# Changing a minibinder against a Paenibacillaceae glycosyltransferase-like family protein

Target sequence: MELIPIEGASSMTAGYNEAMRRSDAKYKVYLHQDVFIIHSHFIYDMLSLFRNNANIGMLGVIGAKTIPASGIWWESGDEVGKVYDSHQGNMALFSASEISGCYETVQVIDGLLMATQYDLPWREDLFQDWHFYDASQCMEFAKAGYTVAVPKQEKPWCLHDSGITRTGLDFAVSRKLFCDTYVNSNIDNTIPT

Starting binder, 85 residues: MRRRLSRREREELAEALVEALEDDDLIALIGMSLSRDSDSFKDRLEDQAETLLEDQRDAYEEELEESEFDEDMSLEEIVREFRRR

Computed backbone of the complex, before any changes:
Amino acid sequence: MELIPIEGASSMTAGYNEAMRRSDAKYKVYLHQDVFIIHSHFIYDMLSLFRNNANIGMLGVIGAKTIPASGIWWESGDEVGKVYDSHQGNMALFSASEISGCYETVQVIDGLLMATQYDLPWREDLFQDWHFYDASQCMEFAKAGYTVAVPKQEKPWCLHDSGITRTGLDFAVSRKLFCDTYVNSNIDNTIPT
Amino acid sequence: MRRRLSRREREELAEALVEALEDDDLIALIGMSLSRDSDSFKDRLEDQAETLLEDQRDAYEEELEESEFDEDMSLEEIVREFRRR
Repeated sequence: MELIPIEGASSMTAGYNEAMRRSDAKYKVYLHQDVFIIHSHFIYDMLSLFRNNANIGMLGVIGAKTIPASGIWWESGDEVGKVYDSHQGNMALFSASEISGCYETVQVIDGLLMATQYDLPWREDLFQDWHFYDASQCMEFAKAGYTVAVPKQEKPWCLHDSGITRTGLDFAVSRKLFCDTYVNSNIDNTIPT
Repeated sequence: MRRRLSRREREELAEALVEALEDDDLIALIGMSLSRDSDSFKDRLEDQAETLLEDQRDAYEEELEESEFDEDMSLEEIVREFRRR
């Protein structure tokens, strides 16, 4: 197992592109700061899913089956997956809709964990801050002909010690750019299901 | 003929399977830090990787315990099969 800590990146996309280029590993697991993998079978289940499903390009632990017009996945109403989220010292289970099979195909996952079996460039030409790097990567995998999936989770695979989520001017700029690039275009950017 | 592996065989194969993950650099664990406390962050990422590999060893032992193999399969052939799972 190769360890690649990234510090001092100019953006999420730039940092992840640097890490991706430094490694020849087939399977890359990208973790946001303060995310802990608490699922004891994580490696086993991740490898099993990718090896049995060559069409799955990327896995996450929480996301949405459809991207809403806002571009904000947690506004979709068809979220799936689980996370333990620490907010102001209180641990809370965020548990969306249950998954009946081994995984659910989704249009978007949250960037707290993004696991891949193929390398695709992160859009550092467009998303140059800390927001929408995850949604844009999902759209790029879909455009390349891959699916994005959230595995069935009996218990959450991740704990995220998040603190207070803030949406500022940078978030609003990146949201608009995402929507203009992928949602509001006359191009069909919908992930096939 | 089918057989189950002994406890000693399961422990040896699980160790070999985990070593193959480490030696092949099959998996990269990439962590993004937004803070300047790099030593603490790197230590936490390393601790996560160690825990994941220990848990993976236990997962292989569990799967090997639940598996049956052709009596004439070599340990190398069993390792090769499990690397595909």

The binder's strand, residues 27–33, ran between two target strands, hydrogen-bonding to the backbone of Glu2–Ile6 on one side and Tyr27–Gln33 on the other. Its second helix covered target Leu3, Pro5 and the stretch from Phe36 to Tyr44.

All structures and binding effects here were computed, and only experiments could confirm them. Each design was made from the best one so far, called the template. Residues belong to the binder unless marked as the target's.

## 1. p.Asp25Glu/p.Ala59Asp/p.Arg83His

Asp25 grazed target Met1 and Ala25, Ala59 rested on target His41, and Arg83 made a backbone hydrogen bond to target Arg51. The design scored about level with the template and was not kept. Asp59 hydrogen-bonded to target His41, but Glu62 lost its bond there and His83 had no lasting contact, so gains and losses may have cancelled.

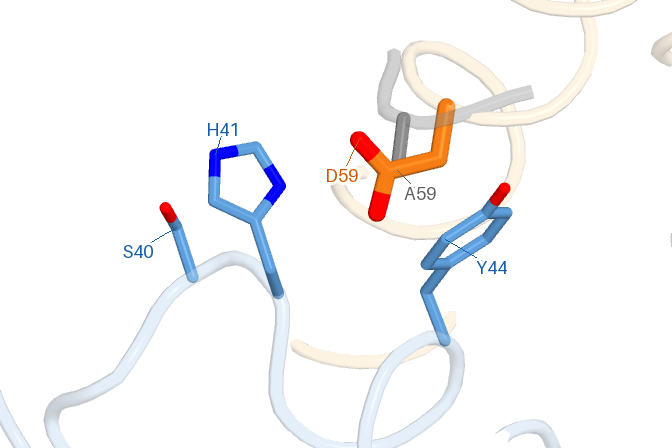
The p.Ala59Asp change, with the old side chain gray, the new one orange, and target Ser40, His41 and Tyr44 blue. Each close-up shows one of several predicted models, with close polar atoms joined by dashes; the text goes by what most predictions agree on, which may be fewer bonds.

## 2. p.Leu34Val/p.Lys42Glu/p.Arg84Lys

Leu34 touched target His32 and Trp130, Lys42 formed a salt bridge with target Glu7, and Arg84 brushed target Arg51. The result was roughly a tie, and the template stayed. Val34 kept target Trp130, while Glu42 put a like charge beside target Glu7, suggesting that the bridge was dispensable.

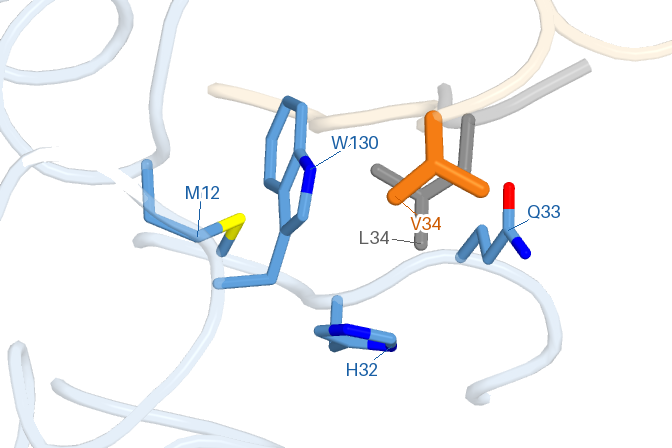
The p.Leu34Val change beside target His32, Gln33 and Trp130.

## 3. p.Leu26Ile/p.Met32Ile/p.Leu52Phe

Leu26 lay against target Tyr27, Met32 reached among target Ala9, Met12 and Tyr16, and Leu52 met target Ile37, Phe42 and Ile43. This combination scored below the template. Phe52 added target Met1, but Ile26 lost its packing with target Tyr27 and Ile32 missed target Ala9. Branching close to the backbone may have fitted less well.

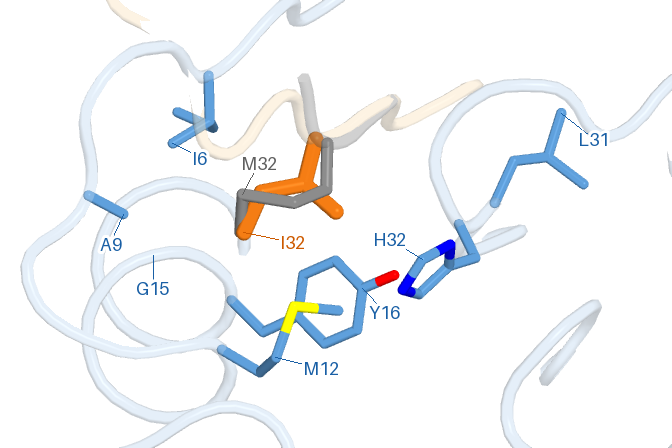
The p.Met32Ile change among target Ile6, Ala9, Met12 and Tyr16.

## 4. p.Ile27His/p.Ala28Met/p.Arg83Asp

Ile27 nestled among target Tyr27, Ile43, Met46 and Leu47, Ala28 paired with the backbone of target Tyr27 and Val29, and Arg83 bonded to target Arg51. The design scored far below the template. Backbone pairing vanished across positions 26–28, and Asp83 held no contact. A polar ring in a hydrophobic patch, extra bulk at 28, or both probably dislodged this end of the strand.

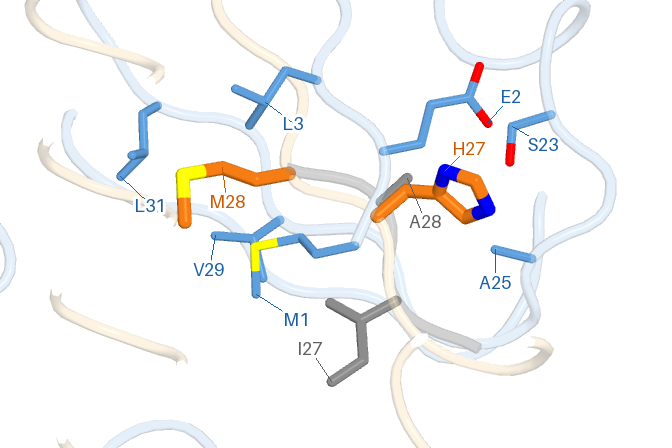
The p.Ile27His/p.Ala28Met changes near target Met1, Glu2, Ala25 and Val29.

## 5. p.Glu22Arg/p.Asp23Tyr/p.Leu34Arg

Glu22 only skimmed target Met1, Asp23 had no stable partner, and Leu34 touched target His32 and Trp130. Scoring above the template, this design replaced it. Arg22 and Asp24 gained backbone bonds to target Met1, Leu21 reached target Ile43, and Arg34 retained target Trp130. The first helix may have settled closer, though no single change could be credited.

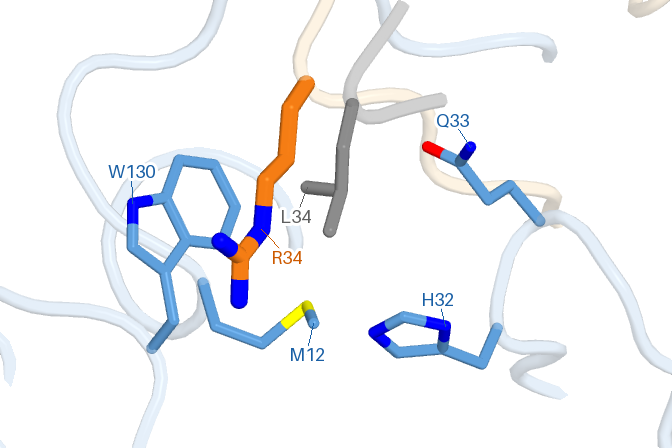
The p.Leu34Arg change beside target His32, Gln33 and Trp130.

## 6. p.Asp24Met/p.Leu26Met/p.Ser33Thr

All three original residues made backbone bonds: Asp24 to target Met1, Leu26 to target Lys26 and Tyr27, and Ser33 to target Ile6 and Gly8. The variant scored below the template. Both methionines preserved the old contacts, but Thr33 lost target Gly8 and Ile27 lost target Met46, possibly reflecting a small shift of the strand.

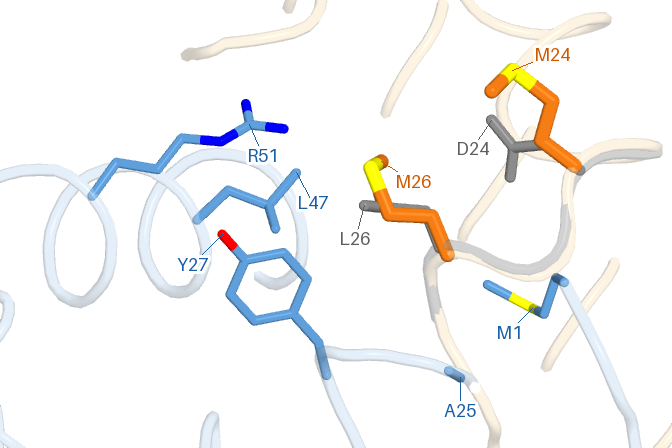
The p.Asp24Met/p.Leu26Met changes with target Met1, Ala25 and Tyr27.

## 7. p.Asp24Tyr/p.Gln48Met/p.Asp55Leu

Asp24 bonded to target Met1, Gln48 hydrogen-bonded to the backbone of target Val35 and Ile37, and Asp55 touched target Ser40. These changes scored far below the template. Tyr24 lost contact, while Leu55 stayed on target Ser40. Met48 lay against target Leu31, Phe36 and Ile37 but lacked glutamine's amide, plausibly leaving target backbone groups covered without partners.

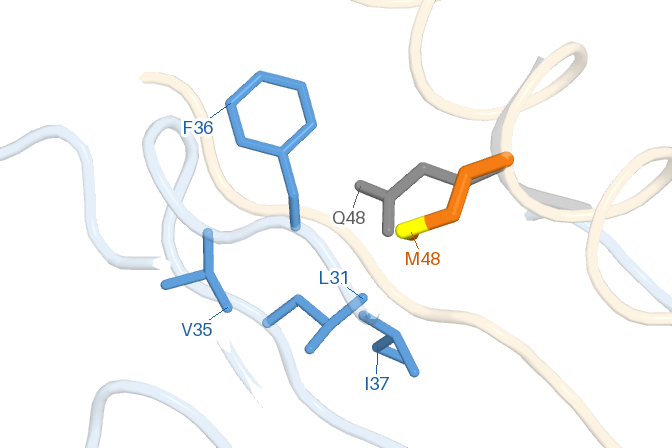
The p.Gln48Met change against target Leu31, Val35, Phe36 and Ile37.

## 8. p.Leu26Asp/p.Arg34Leu/p.Lys42Glu

Leu26 leaned on target Tyr27, Arg34 lay on target Trp130, and Lys42 paired with target Glu7. The design scored below the template. Asp26 kept its backbone bonds but no longer packed with target Tyr27, Leu34 retained target Trp130, and the salt bridge disappeared. Since design 2 tolerated Glu42, the other changes seemed likelier causes.

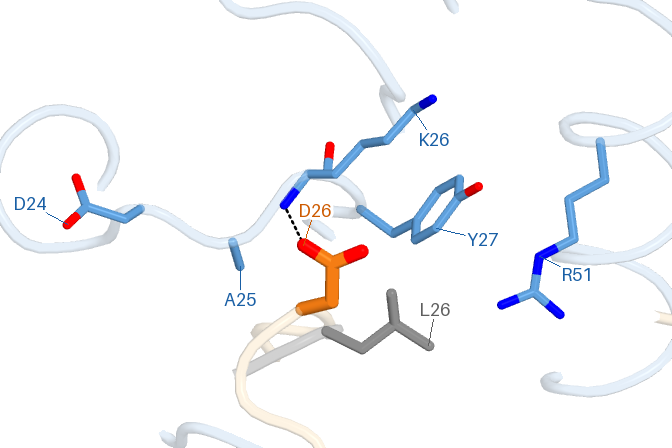
The p.Leu26Asp change near target Asp24, Lys26 and Tyr27.

## 9. p.Ile30Leu/p.Ser33Asn/p.Arg44His

Ile30 sat in a pocket including target Ile4, Tyr16 and Ala19. Ser33 bonded to target Ile6 and Gly8, and Arg44 contacted target Asp34 and Phe36. The design scored on a par with the template, which stayed. Leu30 kept most of the pocket, Asn33 hydrogen-bonded to target Glu7, and His44 traded a salt bridge for a bond to the backbone of target Val35, apparently an even exchange overall.

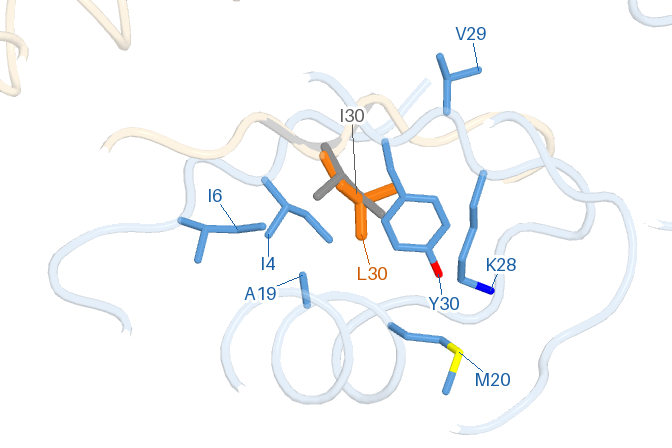
The p.Ile30Leu change among target Ile4, Ala19, Lys28 and Tyr30.

## 10. p.Ala49Ile/p.Leu53Gln/p.Ala59His

Along the second helix, Ala49, Leu53 and Ala59 touched target Leu3, Met1 and His41, respectively. Their replacements scored below the template. Ile49 and Gln53 both engaged target Met1, which lost its backbone bonds to binder residues 21, 22 and 24. The new contacts may have drawn the target's terminus away from the first helix.

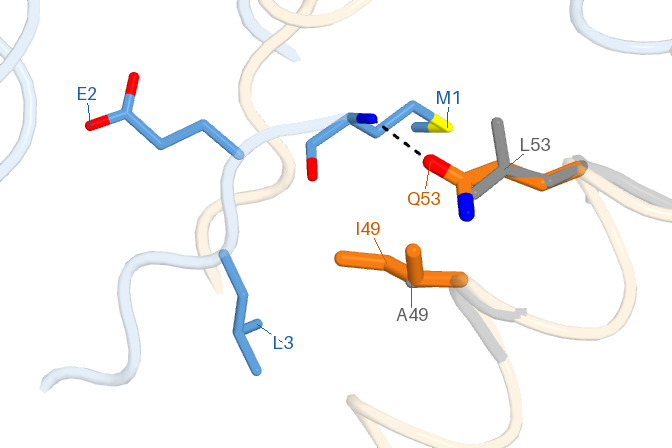
The p.Ala49Ile/p.Leu53Gln changes beside target Met1, Glu2 and Leu3.

## 11. p.Arg22Leu/p.Ser33Leu/p.Phe41Met

Arg22 bonded to target Met1, Ser33 paired with target Ile6 and Gly8, and Phe41 covered target Pro5 and Glu7. This set scored far below the template. Leu22 merely rested on target Met1, Leu33 lost target Gly8 and met target Pro5 and Glu7, and Met41 nearly left the interface. Leu33 was perhaps a poor substitute for the aromatic ring on that surface.

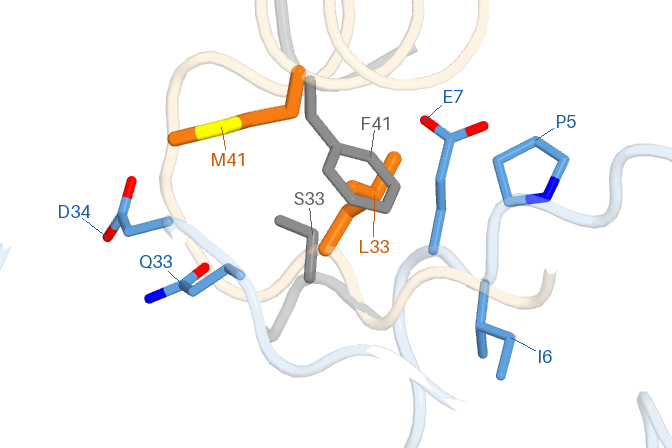
The p.Ser33Leu/p.Phe41Met changes with target Pro5, Glu7 and Asp34.

## 12. p.Asp25Gly/p.Leu26Asn/p.Arg44Lys

Asp25 sat near the like charge of target Glu2, Leu26 touched target Tyr27, and Arg44 met target Asp34 and Phe36. The design scored below the template. Asn26 lost the packing with target Tyr27, and Lys44 found no lasting partner. Those losses, and glycine's flexibility, may have outweighed any relief from repulsion.

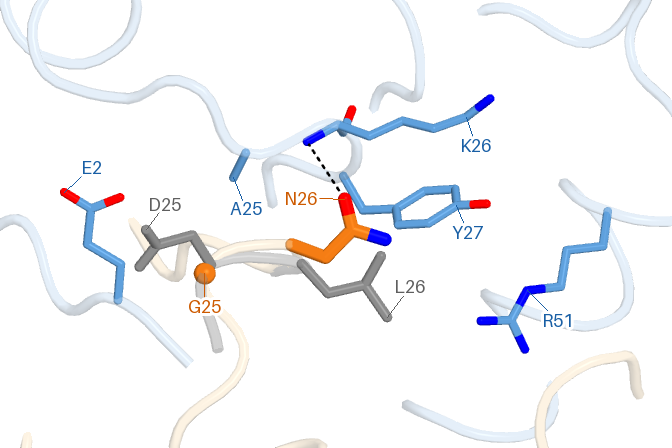
The p.Asp25Gly/p.Leu26Asn changes near target Glu2, Ala25, Lys26 and Tyr27.

## 13. p.Asp24Glu/p.Leu26Arg/p.Gln56Ala

Asp24 bonded to target Met1, Leu26 lay against target Tyr27, and Gln56 contacted target Ile43 and Tyr44. This design scored above the template and took its place. Arg26 formed salt bridges with target Glu2 and target Asp24, while binder Asp25 paired with target Arg51. Glu24 lost contact and Ala56 kept only target Ile43, so charge matching was a plausible explanation, although no variant isolated it.

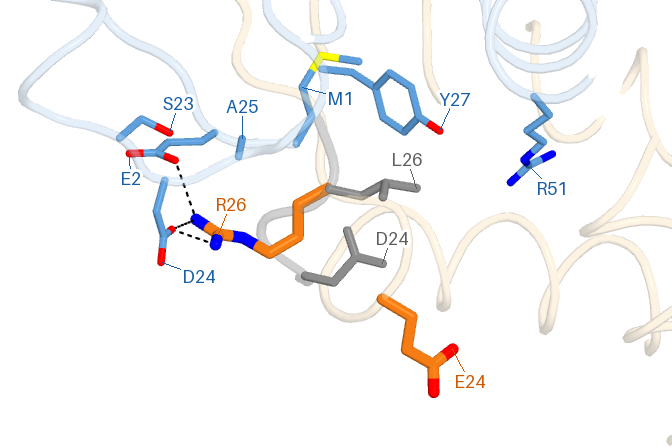
The p.Asp24Glu/p.Leu26Arg changes with target Glu2, Asp24, Tyr27 and Arg51.

## 14. p.Ala28Thr/p.Leu45Met/p.Arg83Tyr

Ala28 paired with target Tyr27 and Val29, Leu45 covered target Leu3 and Pro5, and Arg83 bonded to target Arg51. The outcome was a score below the template. Met45 shifted to target Ile4 and Pro5, and Tyr83 lost the hydrogen bond. Thr28 bonded to target Glu2 and Ser23, possibly competing with Arg26, whose bridge to that glutamate disappeared.

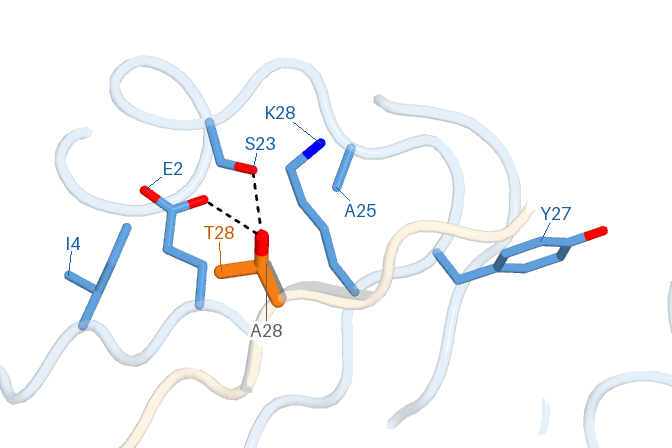
The p.Ala28Thr change among target Glu2, Ile4 and Ser23.

## 15. p.Ile30Trp/p.Gln48Val/p.Leu52Gln

Ile30 occupied the pocket by target Tyr16, Gln48 bonded to target Val35 and Ile37, and Leu52 touched target Met1, Ile37 and Phe42. Together the changes scored far below the template. Trp30 exchanged target Tyr16 for Ser23, Val48 lost the hydrogen bonds, and Gln52 bonded to target backbone in a largely hydrophobic patch. Crowding and mismatched polarity could both have contributed.

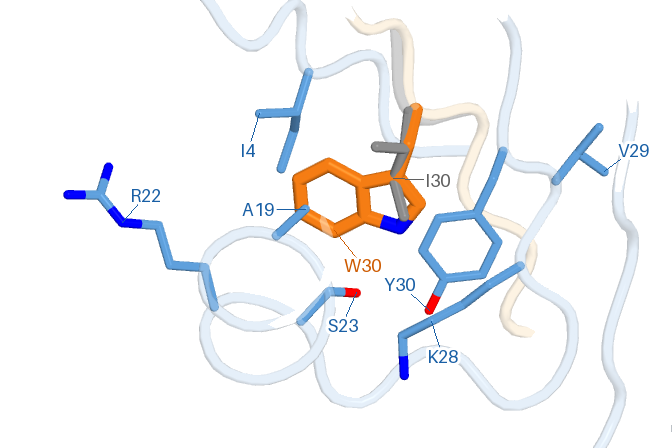
The p.Ile30Trp change among target Ile4, Ala19, Ser23 and Tyr30.

## 16. p.Glu19Arg/p.Arg44Glu/p.Ala59Val

Glu19 had no regular target partner, Arg44 rested on target Phe36, and Ala59 touched target His41. The design scored about even with the template and was set aside. Arg19 stayed out of contact, Glu44 only grazed target Phe36, and Val59 added target Tyr44, suggesting fairly tolerant positions.

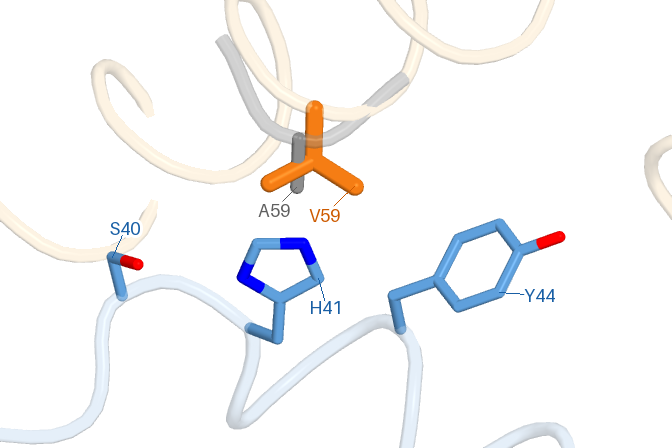
The p.Ala59Val change beside target Ser40, His41 and Tyr44.

## 17. p.Asp25His/p.Glu46Arg/p.Ala56Ile

Asp25 bridged to target Arg51, Glu46 touched target Leu3, and Ala56 met target Ile43. The design scored below the template. Arg46 kept its contact and Ile56 added target Tyr44, but His25 lay on target Glu2 and the salt bridges from positions 25 and 26 were gone. Losing that network was the likely cost.

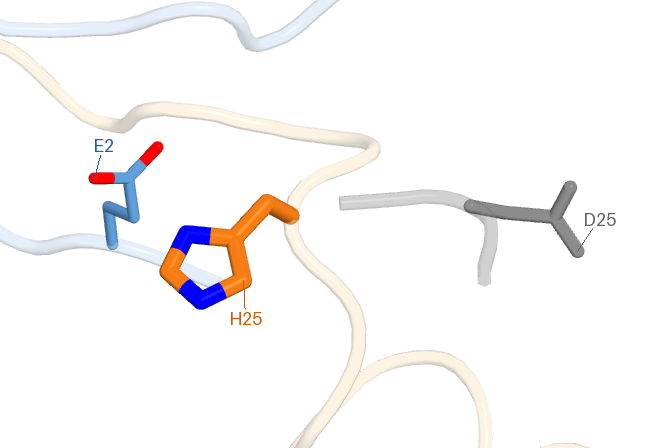
The p.Asp25His change beside target Glu2, with the old binder overlaid on the new pose.

## What the predictions favored

Design 13 was best overall, carrying p.Glu22Arg/p.Asp23Tyr/p.Asp24Glu/p.Leu26Arg/p.Leu34Arg/p.Gln56Ala. It scored far above the starting binder, with a confidently predicted interface.

Final binder: MRRRLSRREREELAEALVEALRYEDRIALIGMSRSRDSDSFKDRLEDQAETLLEDARDAYEEELEESEFDEDMSLEEIVREFRRR

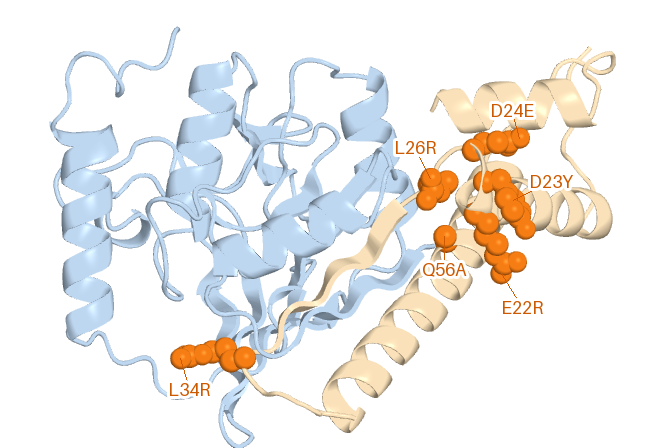
The final complex, with the target pale blue, the binder pale orange, and side chains that differ from the start as orange spheres.

Because changes always came in groups, preferences at single positions remained inferences. The predictions favored an intact strand at 27–33, with hydrophobic Ile27, small Ala28, a medium aliphatic residue at 30 and unbranched Met32. Leu29 also packed into the target but was never varied. Serine or asparagine suited position 33.

On the second helix, they favored aromatic Phe41 over target Pro5, the Gln48 amide against the backbone of target Val35 and Ile37, and leucines at 45 and 52. In the loop, they favored acidic Asp25 facing target Arg51 and basic Arg26 facing the target's Glu2 and Asp24. Positions 34, 42, 44 and 59 each tolerated some substitution.

For predicted binding, the things to avoid were extra bulk at 28, a large ring at 30, polar residues at 27 or 52, hydrophobic replacements for Gln48, and new contacts that displaced the loop's salt bridges.